The binder covered a stretch of β-sheet and its adjoining loops on the target, a CGCGG family rSAM-modified RiPP protein from Haloarcula. The design was an 82-residue minibinder whose third helix lay across that sheet, while its first helix reached a loop at the edge.

Target sequence: MSHPHEDVPPVTTEVHDNSWSANLETPAHAEDPDVVVEQAIDAVEKTTVGNHVNLVSHADHGHPETYLFDALAEAFGDSISLEYVQQCGCGGHVTRVHREA

Starting binder: MWFYLAFVGRELDKFIDRYKELKRAGDERGLNRLRRDVAILKNAFEIFYKAVMADPKVERAFKIESLKLHLNLQDFFEKINQ

In silico complex, binder last:
Amino acid sequence: MSHPHEDVPPVTTEVHDNSWSANLETPAHAEDPDVVVEQAIDAVEKTTVGNHVNLVSHADHGHPETYLFDALAEAFGDSISLEYVQQCGCGGHVTRVHREA
Amino acid sequence: MWFYLAFVGRELDKFIDRYKELKRAGDERGLNRLRRDVAILKNAFEIFYKAVMADPKVERAFKIESLKLHLNLQDFFEKINQ
């Protein structure tokens, strides 16, 4: 697993045993969509089976269907399912990743 | 108001812990009371959340943390009502 930008704080420091939401809209995320993808993968890895994580991504990178969905599907295959939830009033897009296995 | 977000987050954490205990115990009356308590907090927070999102002067960081909590409350409410 690659170690993205070492100066960027991790999206979470704990394994989540319930469903949760991750902020992928910090300035570091806005500057580099690779950070968004790397930390989205990290967030899913730290979500226990039977739970989901809501990924809040910056609108400037476009709709998550264009760049994030394929990356998550490649990393996790059939162990996850994905859905687009909404765009919030803040402008961010919400992707829900269910950890099936 | 960051204190309010922290307060609601702590209340949600307490509700999650109550849910686990009530499910383990098979306490259906307790689960019904929990569902009501969660609905009350969820609905109150939704009013706050909508005001936050409508106000252009509120920082983006605060809006994002409010969104996360809004989603967590909705998700938990849906889970316990399955």
């Amino acid at each position: 697993m690659s170690h993205p930008h070492e100066d960027v704080p991790p999206v979470t420091t704990e394994v989540h045993d319930n469903s949760w939401s991750a902020n992928l809209e910090t300035p570091a995320h806005a500057e580099d969509p690779d950070v968004v993808v790397e930390q989205a993968i990290d967030a899913v890895e730290k979500t226990t089976v039977g739970n989901h994580v809501n990924l809040v991504s910056h609108a400037d990178h476009g709709h998550p269907e264009t760049y994030l969905f394929d990356a998550l599907a490649e990393a996790f295959g059939d162990s996850i399912s994905l859905e687009y939830v909404q765009q919030c009033g803040c402008g961010g897009h919400v992707t829900r990743v269910h950890r099936e296995a | 108001m960051w204190f309010y977000l922290a307060f609601v987050g702590r209340e949600l954490d307490k509700f999650i812990d109550r849910y686990k205990e009530l499910k383990r115990a098979g306490d259906e009356r307790g689960l019904n009371r929990l569902r009501r308590d969660v609905a009350i907090l969820k609905n109150a927070f939704e009013i706050f959340y909508k005001a936050v999102m409508a106000d252009p002067k509120v920082e983006r960081a605060f809006k994002i943390e409010s969104l996360k909590l809004h989603l967590n409350l909705q998700d938990f409410f849906e889970k316990i009502n399955q």

All structures and binding changes here were computed, not measured. Each round was compared with the parent sequence, meaning the best design up to that point. Residues belong to the binder unless marked as the target's.

## Round 1: R60→F, K63→I, F76→H

R60 formed a salt bridge with target E25 and hydrogen-bonded to the backbone of target C90, against which K63 also rested. F76 had no consistent partner. Together, the changes weakened predicted binding. No reliable bound arrangement emerged, perhaps because phenylalanine could not replace the arginine's polar contacts, though no change was tested alone.

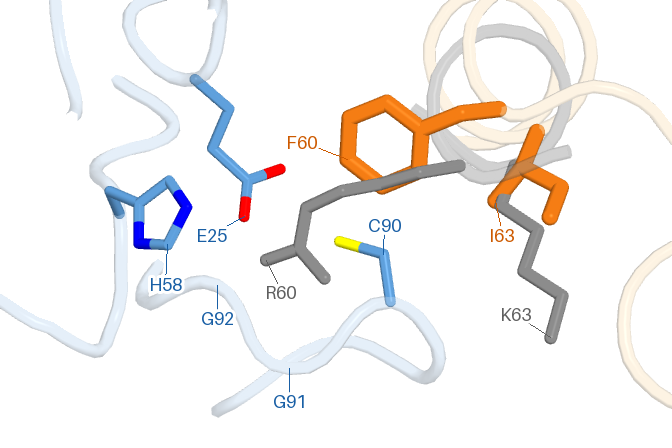
R60→F and K63→I near target E25, H58 and C90, with old side chains gray, new ones orange and target residues blue. In every panel, a dashed line is a polar contact in that particular model; some don't hold up in repeat predictions, and the text doesn't count them.

## Round 2: K79→L

K79, late in helix 3, only grazed target N18 and N51. Leucine left the binder neither more nor less potent in the prediction, so the parent sequence stayed. L79 found no lasting contact, and the lysine had probably contributed little.

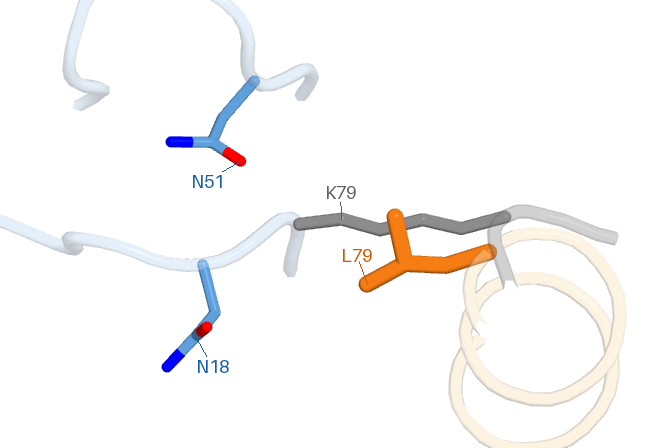
K79→L beside target N18 and N51.

## Round 3: K63→F, I64→H, N72→S

K63 leaned on target C90, I64 nestled against target N23, E25 and C90, and N72 hydrogen-bonded to target S21. Computed binding showed a loss relative to the parent sequence. The variant could not be placed confidently; the new rings may have crowded the target's C90 loop.

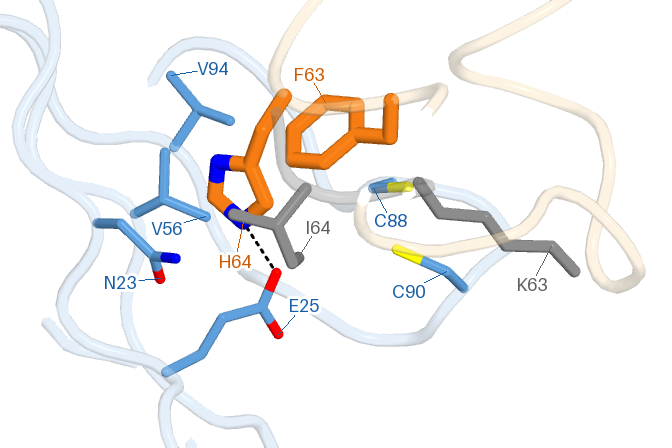
I64→H and K63→F among target N23, E25, V56 and C90.

## Round 4: I16→Q

I16, in helix 1, lay against target N18. With glutamine, the binder was expected to bind more tightly, and the change was kept. Q16 still touched target N18, while nearby K20 gained hydrogen bonds to that residue and the backbone of target D17. A polar neighbor apparently helped the lysine settle against this polar loop.

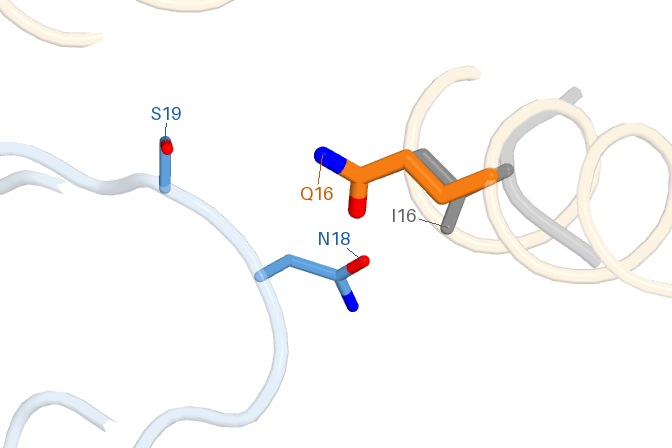
I16→Q beside target N18 and S19.

## Round 5: N72→D, K79→R

N72 touched target W20 and hydrogen-bonded to the side chain and backbone of target S21, while K79 brushed target N51. When the pair was modeled, the complex was stabilized, and both changes were carried forward. D72 preserved the asparagine's contacts, and R79 added a hydrogen bond to target N51. Arginine's reach may explain the gain, but aspartate could also have been a stronger hydrogen-bond acceptor.

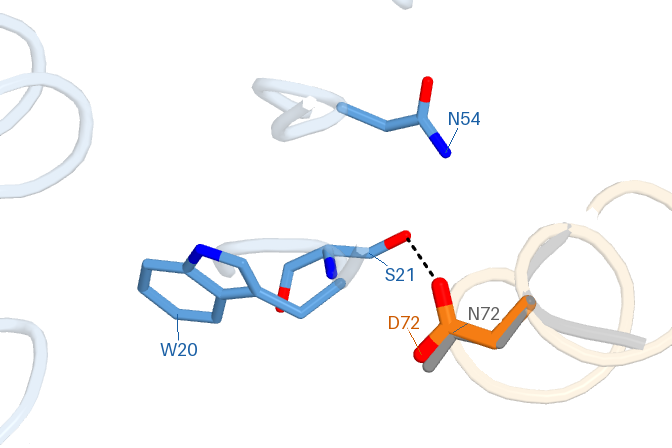
N72→D near target W20, S21 and N54.

## Round 6: L67→M

L67, midway along helix 3, sat against target V56 and C88. Methionine greatly weakened predicted binding. It kept those partners, but K20 lost its salt bridge to target D17, I64 left target V56, and D72 lost its bond to the backbone of target S21. Although contacts appeared elsewhere, the longer, unbranched side chain seemed to shift the interface unfavorably.

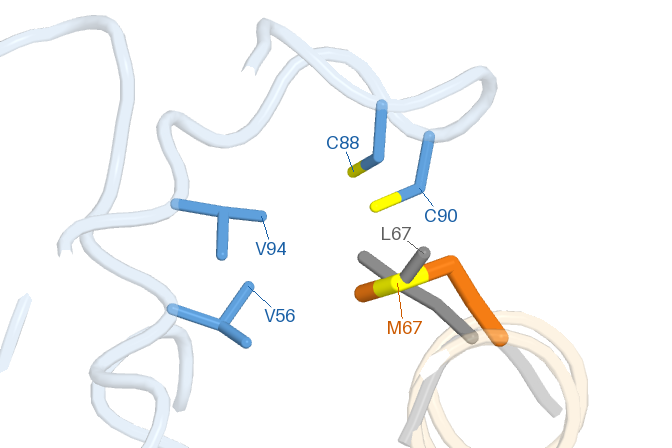
L67→M among target V56, C88, C90 and V94.

## Round 7: K68→N, D72→Q, R79→S

K68 ran along target S21, A22 and N23, D72 engaged target W20 and S21, and R79 bonded to target N51. The changes rendered the binder far less potent in the model. Its placement was uncertain, plausibly because so much of helix 3's contact face was disturbed at once.

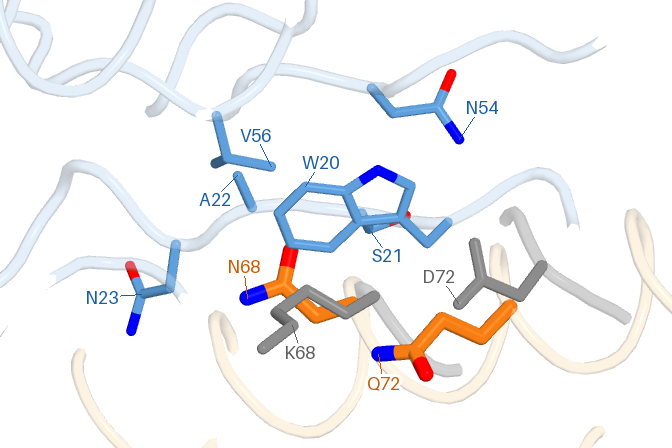
K68→N and D72→Q along target W20, S21, A22 and N23.

## Round 8: K20→R

K20 formed a salt bridge with target D17 and hydrogen-bonded to its backbone and to target N18. Predicted binding for the arginine variant fell far below that of the parent sequence. R20 scarcely reached either partner. Charge alone was apparently insufficient: lysine's compact ammonium tip probably fitted where a broad guanidinium group could not.

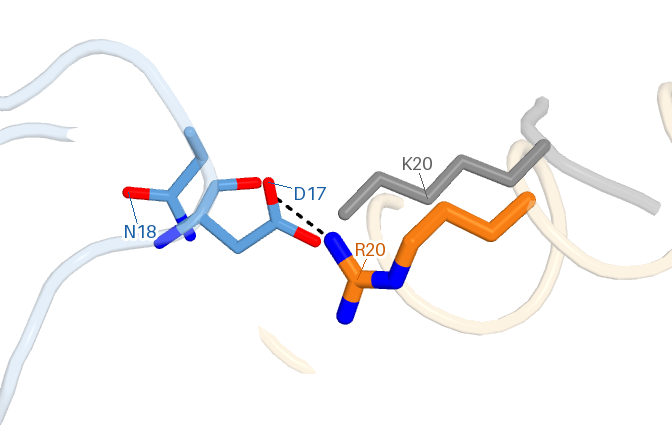
K20→R beside target D17 and N18.

## Round 9: I64→R, L71→S, D72→L

I64 contacted target N23, E25, V56 and C90, L71 covered target N54 and V94, and D72 met target W20 and S21. With these replaced, the binder was expected to bind much less tightly. No dependable complex resulted. The likely trouble was putting polar groups at packing positions and a hydrocarbon at a hydrogen-bonding one.

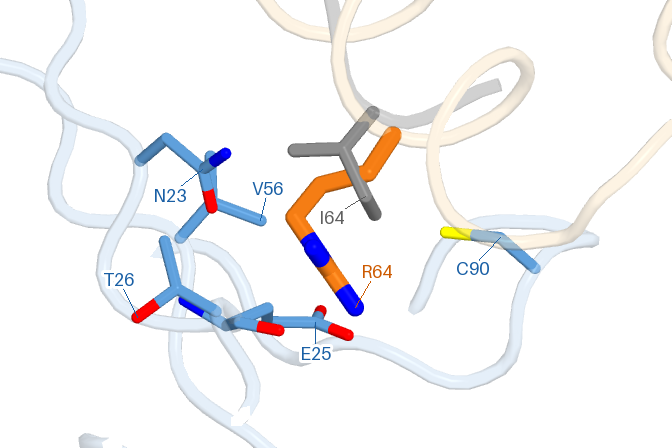
I64→R, with the variant overlaid on the earlier design's pose, near target N23, E25, V56 and C90.

## Round 10: A61→S, K68→M, D75→H

A61 had no regular partner, and K68 lay along target S21, A22 and N23. D75 hydrogen-bonded to target H52 and N54 and formed a salt bridge with target R96. Modeling these changes stabilized the complex, and all entered the parent sequence.

S61 remained uninvolved, M68 touched target S21, N23 and V56, and H75 rested on target H52 without the aspartate's polar bonds. Methionine may have helped by reaching the valine without burying a charge, but its contribution was not isolated.

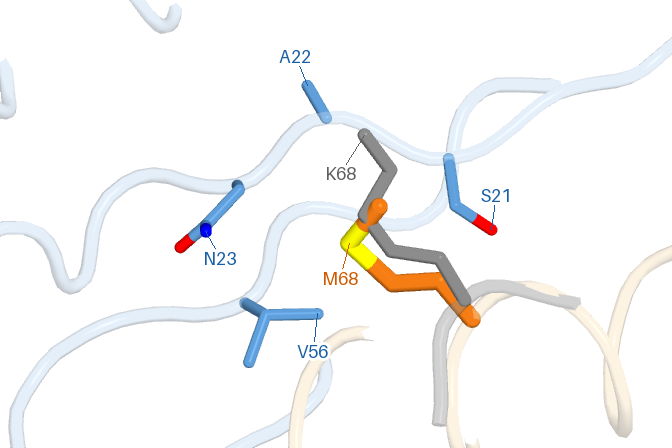
K68→M near target S21, A22, N23 and V56.

## Round 11: M68→Q

M68 spanned target S21, N23 and V56. Glutamine sharply weakened predicted binding. The model offered no convincing docking arrangement. Since these side chains are similar in length, the likelier problem was a polar amide beside the target's hydrophobic V56.

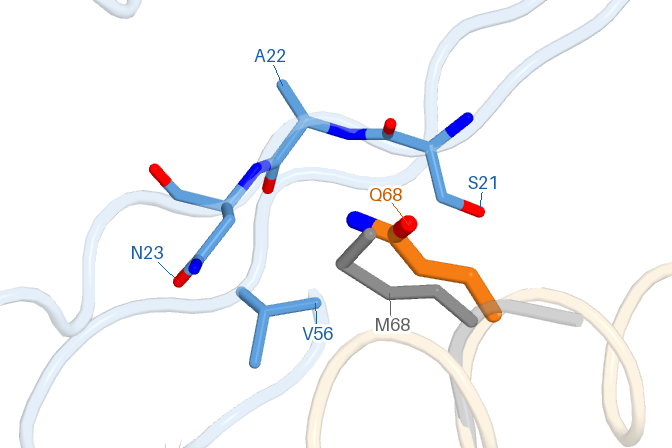
M68→Q near target S21, A22, N23 and V56.

## Round 12: Y49→R, I64→Y

Y49, in helix 2, made no persistent contact, whereas I64 fitted against target E25, V56 and C90. The pair made the binder much less potent by prediction. Its position could not be established. Tyrosine may have been too bulky at 64, although R49 might also have disturbed the binder's fold.

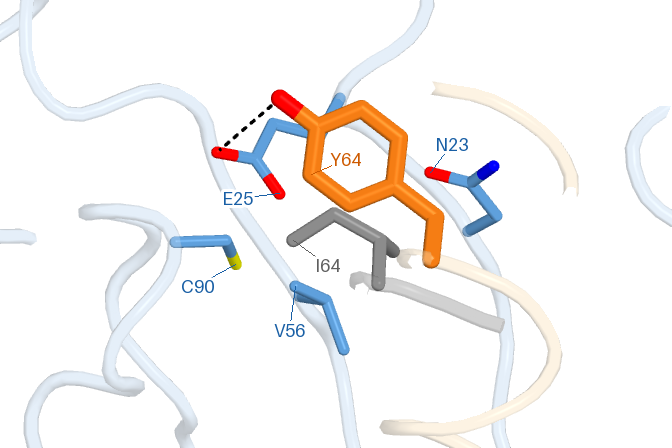
I64→Y among target N23, E25, V56 and C90.

## Round 13: N32→S, M68→L

N32, in helix 2, had no stable contact, and M68 touched target S21, N23 and V56. Computed binding was about level with the parent sequence, which was retained. L68 kept those partners and added target A22, while I64 regained target N23. Leucine seemed an adequate hydrophobic substitute, with no evident benefit from the extra contacts.

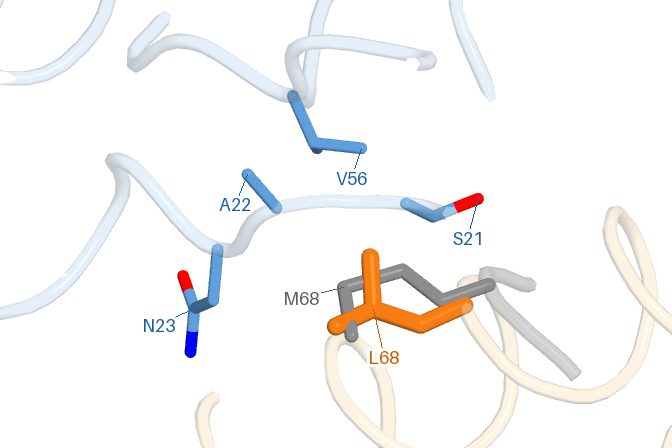
M68→L beside target S21, A22, N23 and V56.

## Round 14: K20→S, M68→L

K20 held target D17 and N18, while M68 lay over target S21, N23 and V56. With both changed, much looser binding was expected. S20 let go of the loop, while L68 made the same contacts as in round 13. Because leucine was tolerated there, losing the lysine was the probable cause.

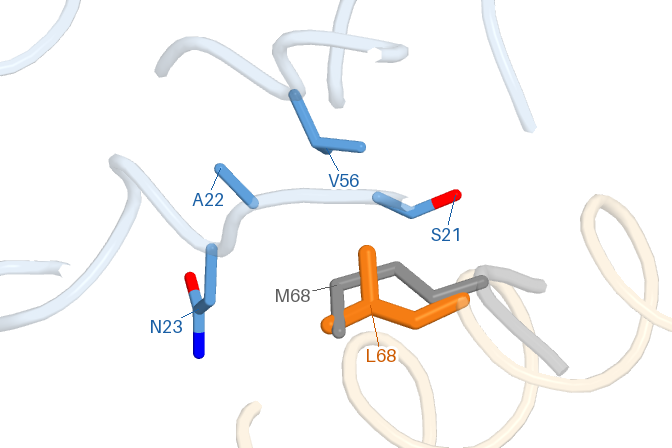
M68→L beside target S21, A22, N23 and V56.

## Round 15: Q16→G, K20→S, E65→A

Q16 touched target N18, K20 bonded to target D17 and N18, and E65 hydrogen-bonded to target N23. When these changes were modeled, the complex was strongly destabilized. No trustworthy pose remained. Losing K20 was again a likely factor, and glycine may also have loosened helix 1.

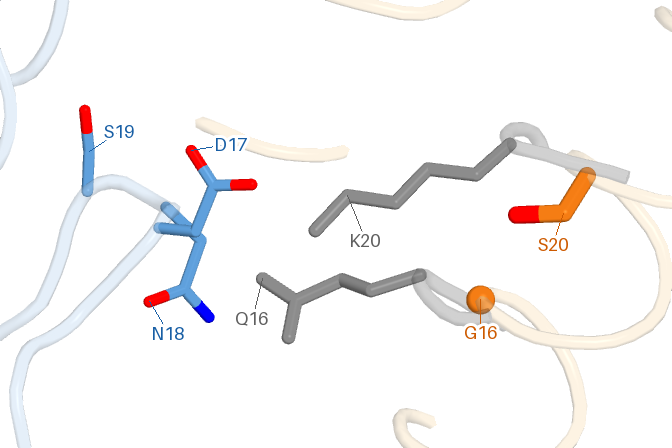
K20→S and Q16→G near target D17, N18 and S19.

## Round 16: F3→A, Q16→I, M68→A

F3, early in helix 1, lacked a steady partner; Q16 met target N18, and M68 covered target S21, N23 and V56. The combination severely weakened predicted binding. The new contacts could not be resolved, but undoing round 4 and shortening residue 68 could both have contributed.

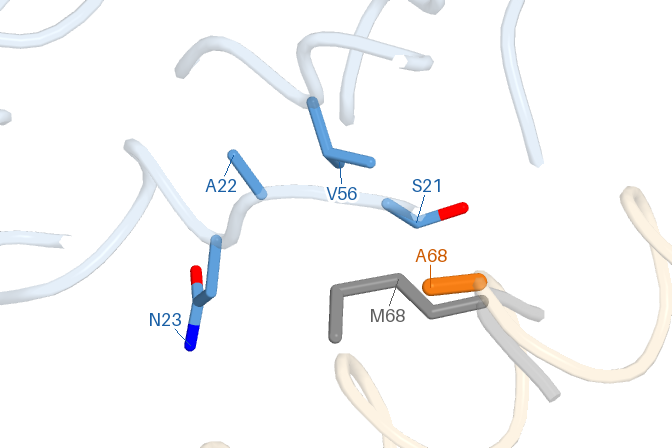
M68→A near target S21, A22, N23 and V56.

## Round 17: R24→K

R24, in helix 1, made no sustained contact with the target. Lysine left predicted potency essentially unchanged and was not adopted. K24 also stayed out of the interface, which probably explained the indifference.

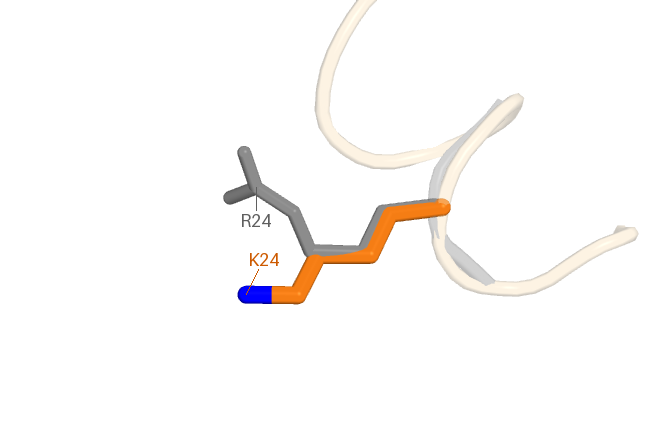
R24→K, with no target residue close enough to be drawn.

## Round 18: Q16→H, R60→L

Q16 rested on target N18, and R60 bonded to target E25 and the backbone of target C90. Predicted binding showed a loss against the parent sequence. H16 still touched target N18, but K20 lost the hydrogen bonds gained in round 4. L60 merely leaned on target C90, and I64 traded target V56 for target N23. Lost polar bonds at either site could have been responsible.

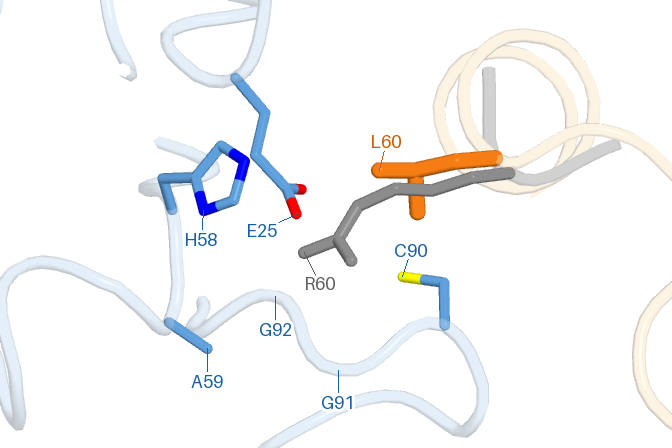
R60→L near target E25, H58 and C90.

## The final design and what the target wants

The best design came from round 10 and carried I16→Q, A61→S, K68→M, N72→D, D75→H and K79→R. It was predicted to bind far better than the start, with a confidently modeled interface.

Final binder: MWFYLAFVGRELDKFQDRYKELKRAGDERGLNRLRRDVAILKNAFEIFYKAVMADPKVERSFKIESLMLHLDLQHFFERINQ

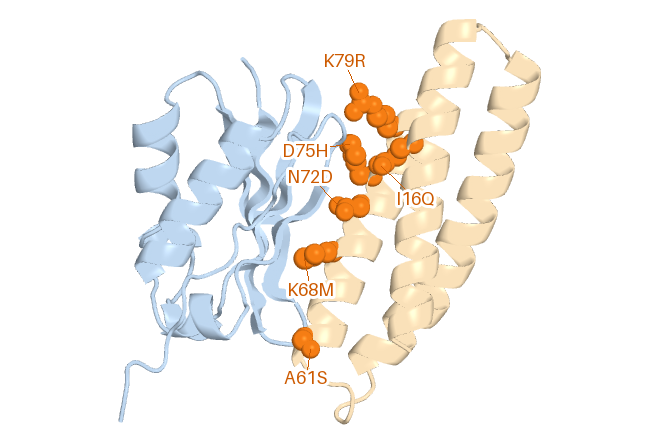
The final complex, with the target pale blue, the binder pale orange and side chains that differ from the start as orange spheres.

The predictions favored a hydrophobic stripe on helix 3, with I64, L67, M68 and L71 covering the sheet around target V56, C88 and V94. Position 67 preferred leucine to methionine, whereas 68 accepted either but not glutamine. Variants with bulky or charged residues at 64, or serine at 71, fared poorly, though always alongside other changes.

Around that stripe, the predictions favored well-fitted polar groups. The clearest were lysine at 20 and glutamine at 16, facing target D17 and N18. Evidence from combined changes also supported arginine at 60 for target E25, aspartate at 72 for target S21, and arginine at 79 for target N51, with histidine acceptable at 75 against target H52. The main things to avoid were making the stripe polar, stripping hydrogen bonds from its rim, and assuming that a conservative swap at 20 or 67 would be harmless.